The surface we are looking at belongs to a bacterial acyl-CoA hydrolase. It takes in one face of a helix, the strand edge beside it and a few neighbouring loops, and a nanobody lies across all three.

Here is the target: MQQELDSKTMQHHKLVLPEHMNHQGSLFGGYLLMWIDEVAYMTANLHFPGHRFVTIALDNVEFKHRIECGEIICFLALLEKQGNTSLTYRISVTGTREQSDKLLFETRVSFVSVDDKGKKVLLKI

And here is the starting nanobody: QVQLVESGGGLVQSGDSLRLSCTASGRTSSILFIGWYRQAPGKRRELVADILSNGRTDYADSVKGRFTISRDNTKDTVYLQMNSLKPEDTAVYYCNAYDLLDRTLYWGKGTQVTVSS

Backbone model:
Amino acid sequence: MQQELDSKTMQHHKLVLPEHMNHQGSLFGGYLLMWIDEVAYMTANLHFPGHRFVTIALDNVEFKHRIECGEIICFLALLEKQGNTSLTYRISVTGTREQSDKLLFETRVSFVSVDDKGKKVLLKI
Amino acid sequence: QVQLVESGGGLVQSGDSLRLSCTASGRTSSILFIGWYRQAPGKRRELVADILSNGRTDYADSVKGRFTISRDNTKDTVYLQMNSLKPEDTAVYYCNAYDLLDRTLYWGKGTQVTVSS
């Protein structure tokens, strides 16, 4: 199980553009959070295909480091907890150039597997 | 589904203030952030301010110190207080909201702000 999940875990990269910048020259919070949710969702679907996931939580967000224009940032989503109908991923955002391998941001994203009517569905083993 | 309605736009003189409102309705409990964008004729739509569900705010350089984004959680309403308006602030102002539950970015129809000299 863990080795199969690792083989399906991918690094995702985004180029930070001038249109993403706030007045301090750092990435707007809304863009960052939307990308994190997207990466976590893609990773969950690759790890557990055939499920419909809805995001139910994104952990409290602390912006400790600046993410500047021209940076290429790398997202990694690792499965941290698996319940009967839920998944929790730890999402790390690292630098790749001037901030190579520096942890810029980290959070958790939680999903629930549901059917077409929104009712919880057991995860397949 | 989330519906967004902007209000508060109008014609004002340079140096005046305006307060825009963005009222969200429908399923709003899973909105992760709300942002204000603007688009002047012939220009790209630009993000001017956002507010996250935890209350954190960010501003574009062009509006820092003049605009303030705030939220009234009891009304599902986000405000953009625009002070010291300049002709360069003339644009259609749009709010958007990202709903975590369906991973959809919803947009309002926009409200016109015109600042004359």

Numbering runs sequentially along each chain, with no antibody scheme. Every structure is a model, and every verdict on whether a swap helps, hurts or leaves binding alone comes from computation, not measurement. Each trial makes one swap in the incumbent, the best design so far, and is compared with it.

We begin in the binder's CDR3, with L to F at position 100, and the variant is predicted to bind more weakly. Leucine rests against the target's D37 and T55. Phenylalanine keeps T55 but leaves D37 for I56 and A57, so the ring probably cannot sit where the leucine does. Farther off, the binder's D58 loses its hydrogen bond to the backbone of target G29.

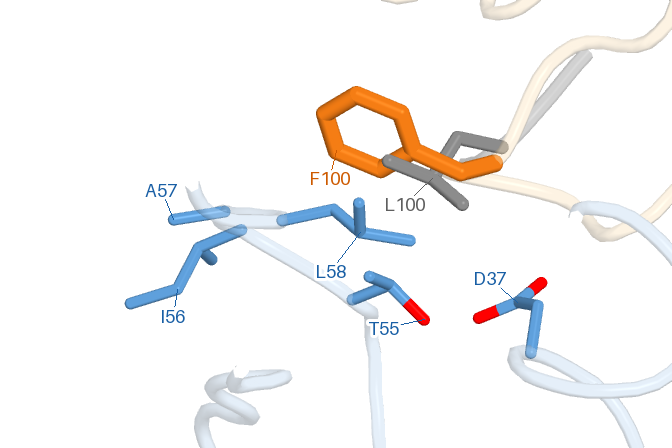
L to F at position 100, with the old side chain gray, the new one orange, and target residues including D37, T55, I56 and A57 blue. These views use one predicted model apiece and draw its polar contacts as dashes; the description keeps to bonds found in a majority of the models.

Nearby we try Y to S at position 98, and predicted binding is much weaker. The tyrosine lies against M34 and D37 on the target helix and hydrogen-bonds to D37. With serine, the complex cannot be modelled reliably. It keeps a hydroxyl, but presumably lacks the reach and the ring to do either job.

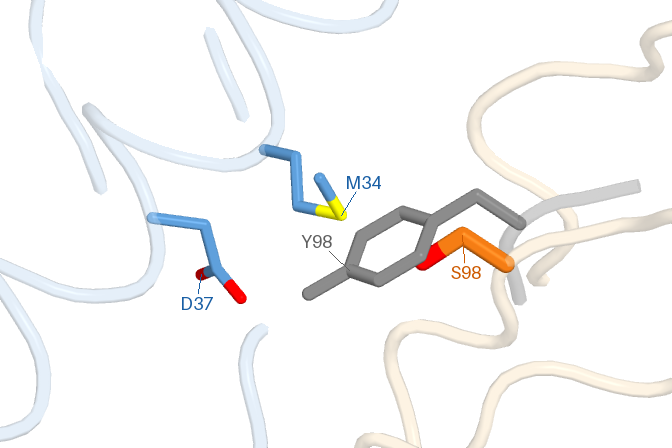
Y to S at position 98, beside target M34 and D37.

In CDR2, Y to F at position 59 leaves predicted binding essentially unchanged. This residue hydrogen-bonds to the target's H23 through its backbone, which phenylalanine does equally well, so the hydroxyl seems dispensable. The bond from binder D58 to target G29 disappears again, here at no evident cost. We keep the tyrosine.

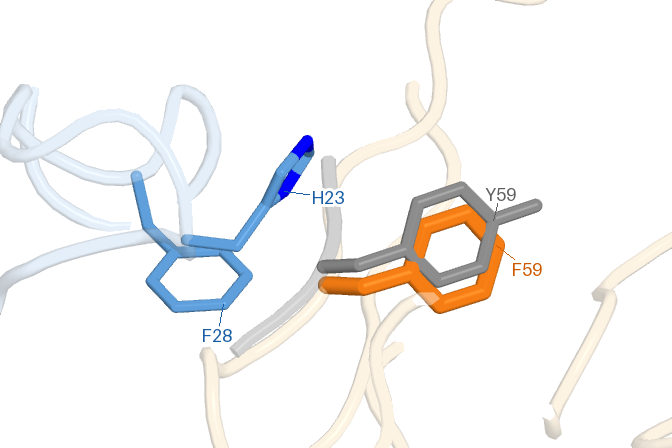
Y to F at position 59, with target H23 and F28.

Back in CDR3, R to Y at position 103 is predicted to bind more weakly. Arginine lies along the target's D37 and Y41, hydrogen-bonding to Y41 and the backbone of F53. Tyrosine gives up the bond to Y41, but adds contact with V54 and T55 and hydrogen bonding to T55. The contacts alone do not explain the decline, though a large, rigid ring may fit awkwardly here.

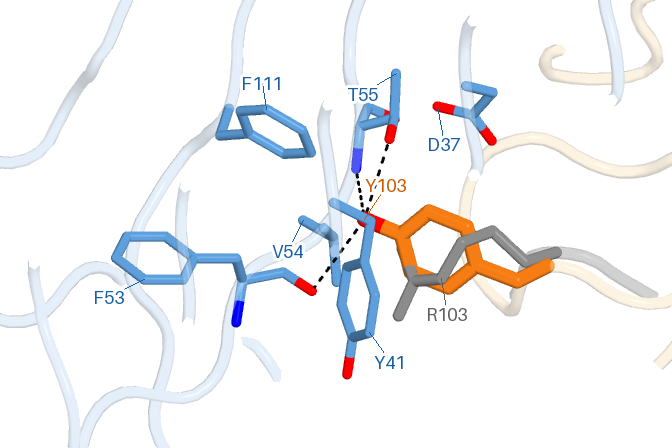
R to Y at position 103, among target D37, Y41, F53, V54 and T55.

With L to F at position 52, in CDR2, we get a design expected to bind far more weakly. Leucine nestles among the target's G29, L33 and F63. The variant yields no trustworthy arrangement, so we can only infer that the space is too tight for a ring.

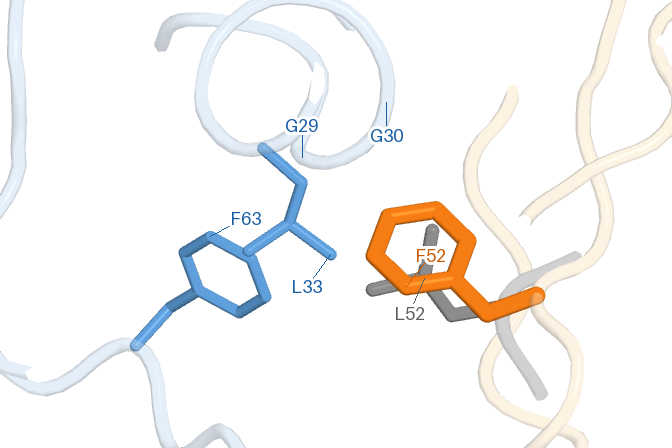
L to F at position 52, near target G29, L33 and F63.

Two residues along, N to L at position 54 weakens predicted binding. Asparagine only grazes the target's N60 and V61, while leucine settles against N60. Closer contact does not account for a loss; perhaps this rim position is better left polar.

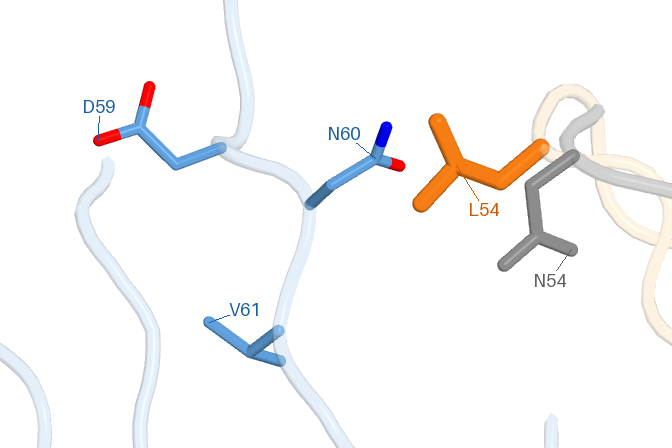
N to L at position 54, next to target N60 and V61.

Over in CDR1, F to W at position 33 is also predicted to bind more weakly. Phenylalanine covers the target's G30 and M34, where the glycine lets a ring come close to the helix. The tryptophan model is too uncertain to read, but the double ring may be too wide.

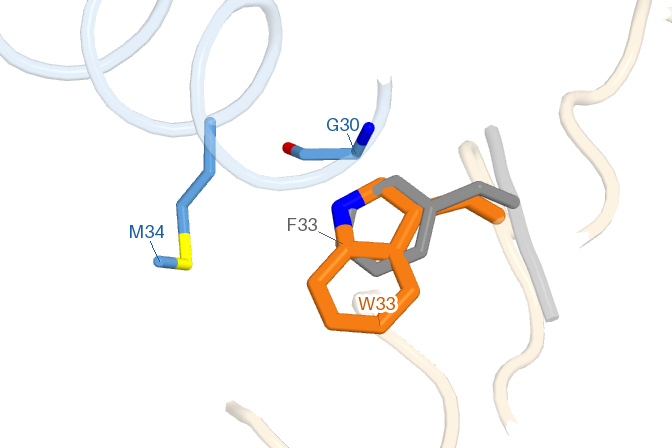
F to W at position 33, facing target G30 and M34.

Now take R to W at position 103: the prediction is much weaker binding. Arginine's contacts with the target's D37, Y41 and F53 give way to a complex that cannot be placed with confidence. Taken with the tyrosine result, this suggests limited room for bulky rings.

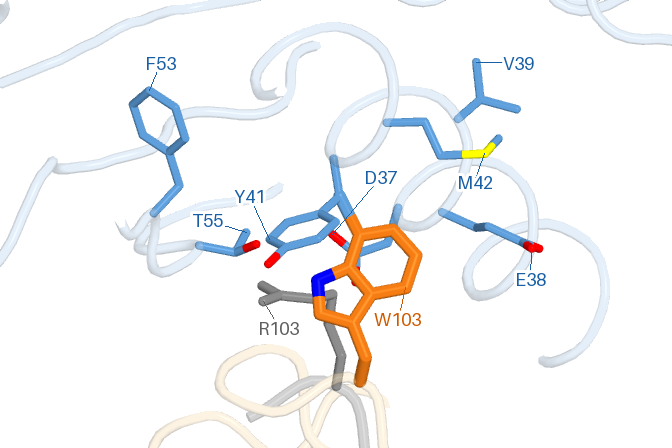
R to W at position 103, with target residues including D37, Y41, F53 and T55.

In CDR2, D to E at position 58 gives weaker predicted binding. Aspartate touches the target's N22 and F28, and hydrogen-bonds to N22 and the G29 backbone. Glutamate retains all of this except the packing against N22. Since the charge is the same, the extra length probably loosens a close fit.

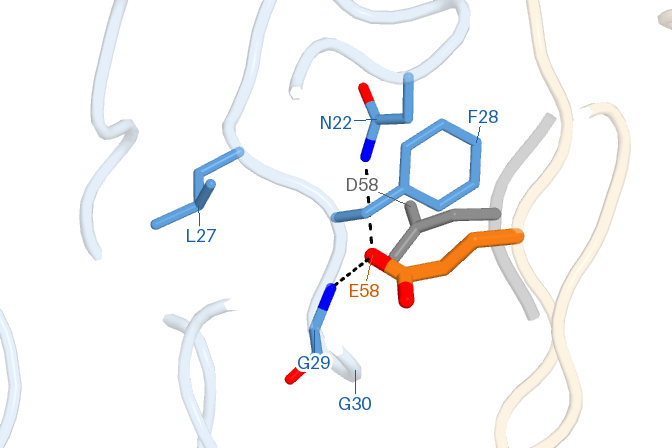
D to E at position 58, beside target N22, F28 and G29.

For Y to E at position 98, the model predicts far weaker binding. As with serine, no dependable structure emerges. Both swaps remove the ring that lies on the target's M34 and D37, and this one could also put a negative charge beside the acidic D37.

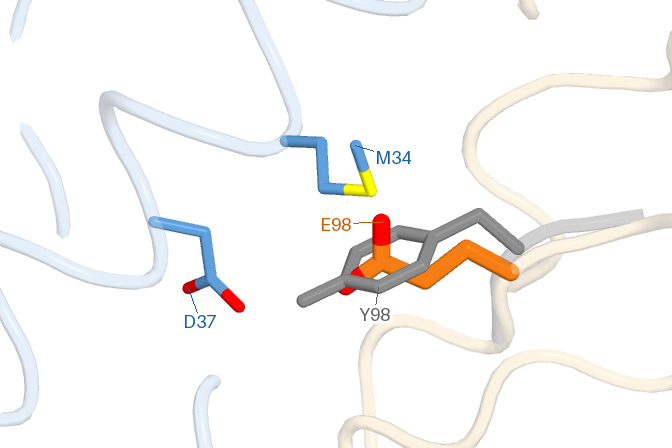
Y to E at position 98, near target M34 and D37.

Next comes R to W at position 56, in CDR2, which is predicted to bind more tightly. Both side chains lean on the target's F63, but a broad aromatic face is plausibly a better partner for that ring than a flexible, charged chain. The binder's D58 also trades its hydrogen bond to target G29 for one to H23. This design becomes the incumbent.

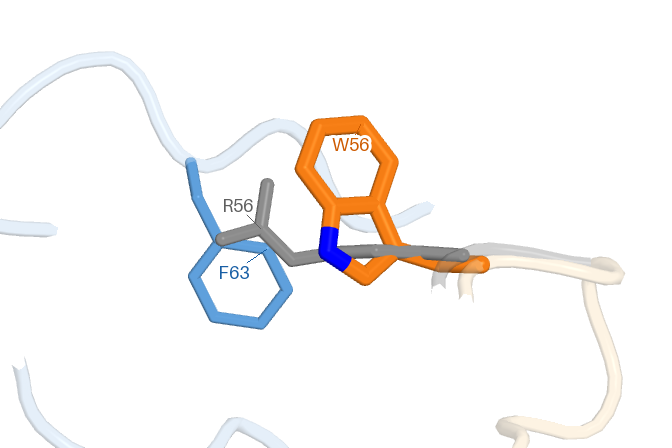
R to W at position 56, against target F63.

On that background, R to H at position 103 tightens predicted binding. In the incumbent, arginine touches the target's D37 and Y41 and hydrogen-bonds to Y41. Histidine still lies against Y41, but bonds instead to D37 and the F53 backbone. A compact polar ring apparently fits where larger ones struggle.

The gain may be shared with changes elsewhere. The binder's R44 forms a salt bridge with target E19, its L100 pairs backbone to backbone with target T55, and its L105 meets target M34. We carry the histidine forward.

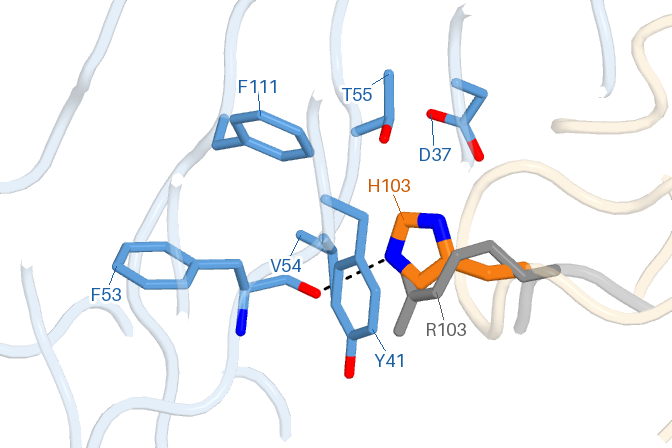
R to H at position 103, among target D37, Y41, F53 and F111.

Returning to CDR1, F to Y at position 33 is predicted to bind about as well as the incumbent. Tyrosine stays on the target's G30, though it loses M34. A single ring seems to suffice, with nothing gained from the hydroxyl, and the phenylalanine stays.

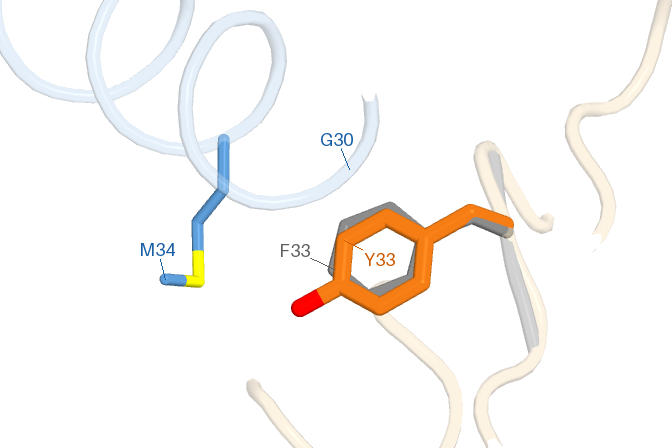
F to Y at position 33, facing target G30 and M34.

What about W to F at position 56? Predicted binding holds roughly steady. Either ring rests on the target's F63, which suggests that aromatic character matters more here than ring size. The incumbent keeps its tryptophan.

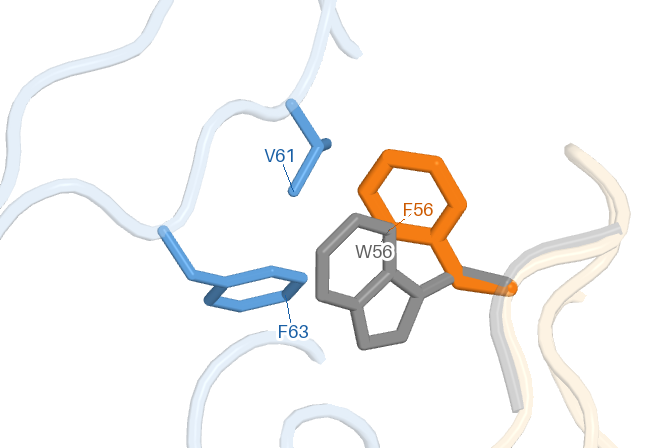
W to F at position 56, with target V61 and F63.

In CDR3, L to W at position 101 is expected to bind more tightly. Leucine touches the target's V54; tryptophan keeps that contact and stretches to G118 in a loop, probably burying more surface. Meanwhile the binder's N54 comes to rest on target N60, and its L52 slips off target L33. This is our new incumbent.

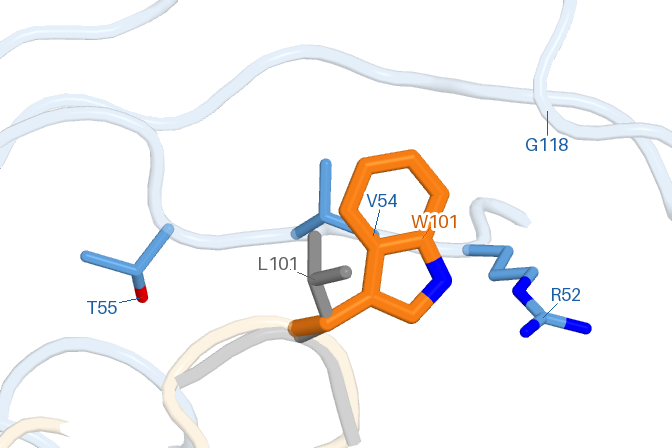
L to W at position 101, near target V54 and G118.

Next door, L to S at position 100 is predicted to bind much more weakly. Serine still touches and hydrogen-bonds to the target's T55, but loses D37 and the backbone-to-backbone pairing with T55. The two CDR2 shifts we just saw also reverse. Phenylalanine lost D37 as well, so leucine's size and shape seem suited to spanning helix and strand.

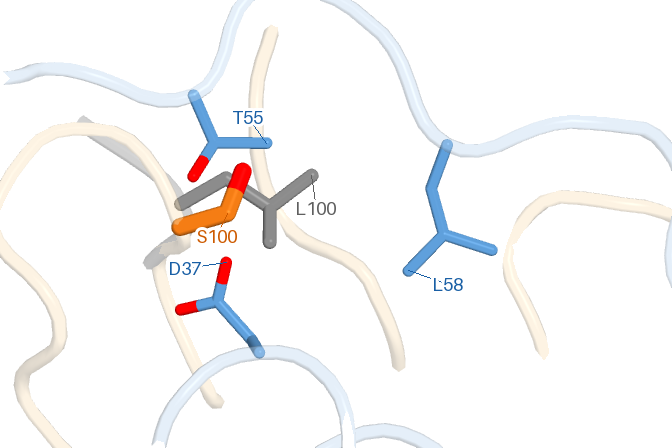
L to S at position 100, with target D37, T55 and L58.

The best design overall therefore combines R to W at position 56, R to H at position 103 and L to W at position 101. Its interface is modelled with confidence, and it is predicted to bind much more tightly than the starting nanobody.

Its sequence reads: QVQLVESGGGLVQSGDSLRLSCTASGRTSSILFIGWYRQAPGKRRELVADILSNGWTDYADSVKGRFTISRDNTKDTVYLQMNSLKPEDTAVYYCNAYDLWDHTLYWGKGTQVTVSS

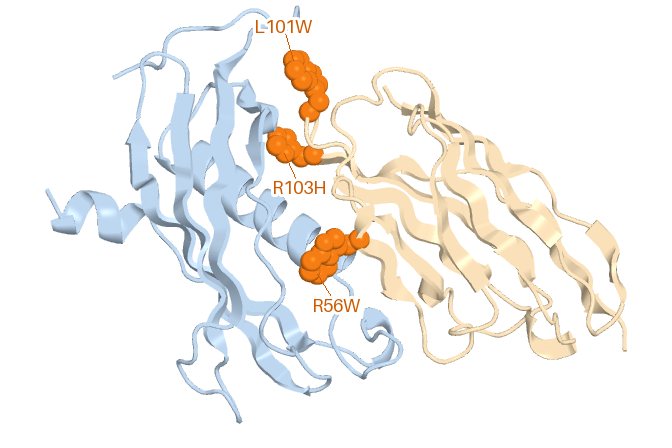
The final complex, with the target pale blue, the binder pale orange, and side chains that differ from the start as orange spheres.

So what does this target want? Along its helix and strand edge, the predictions favor a closely fitted CDR3. That means tyrosine at binder position 98 against the target's M34 and D37, leucine at 100 between D37 and T55, and histidine at 103 bonding to D37 and the F53 backbone. They favor large rings where there seems to be room: tryptophan at 101 reaching target V54 and G118, and tryptophan or phenylalanine at 56 on target F63.

Elsewhere in the binder they favor a single aromatic ring at 33 over target G30, leucine at 52 beside G29 and F63, and the short aspartate at 58 against N22. Position 59 holds the target's H23 through its backbone and accepts tyrosine or phenylalanine.

The predictions argue against bulky rings at 52, 100 and 103, tryptophan at 33, leucine at 54 and a longer acid at 58. They are also strongly against serine or glutamate at 98 and serine at 100, where the binder appears to need side chains that fill the space beside the target's D37.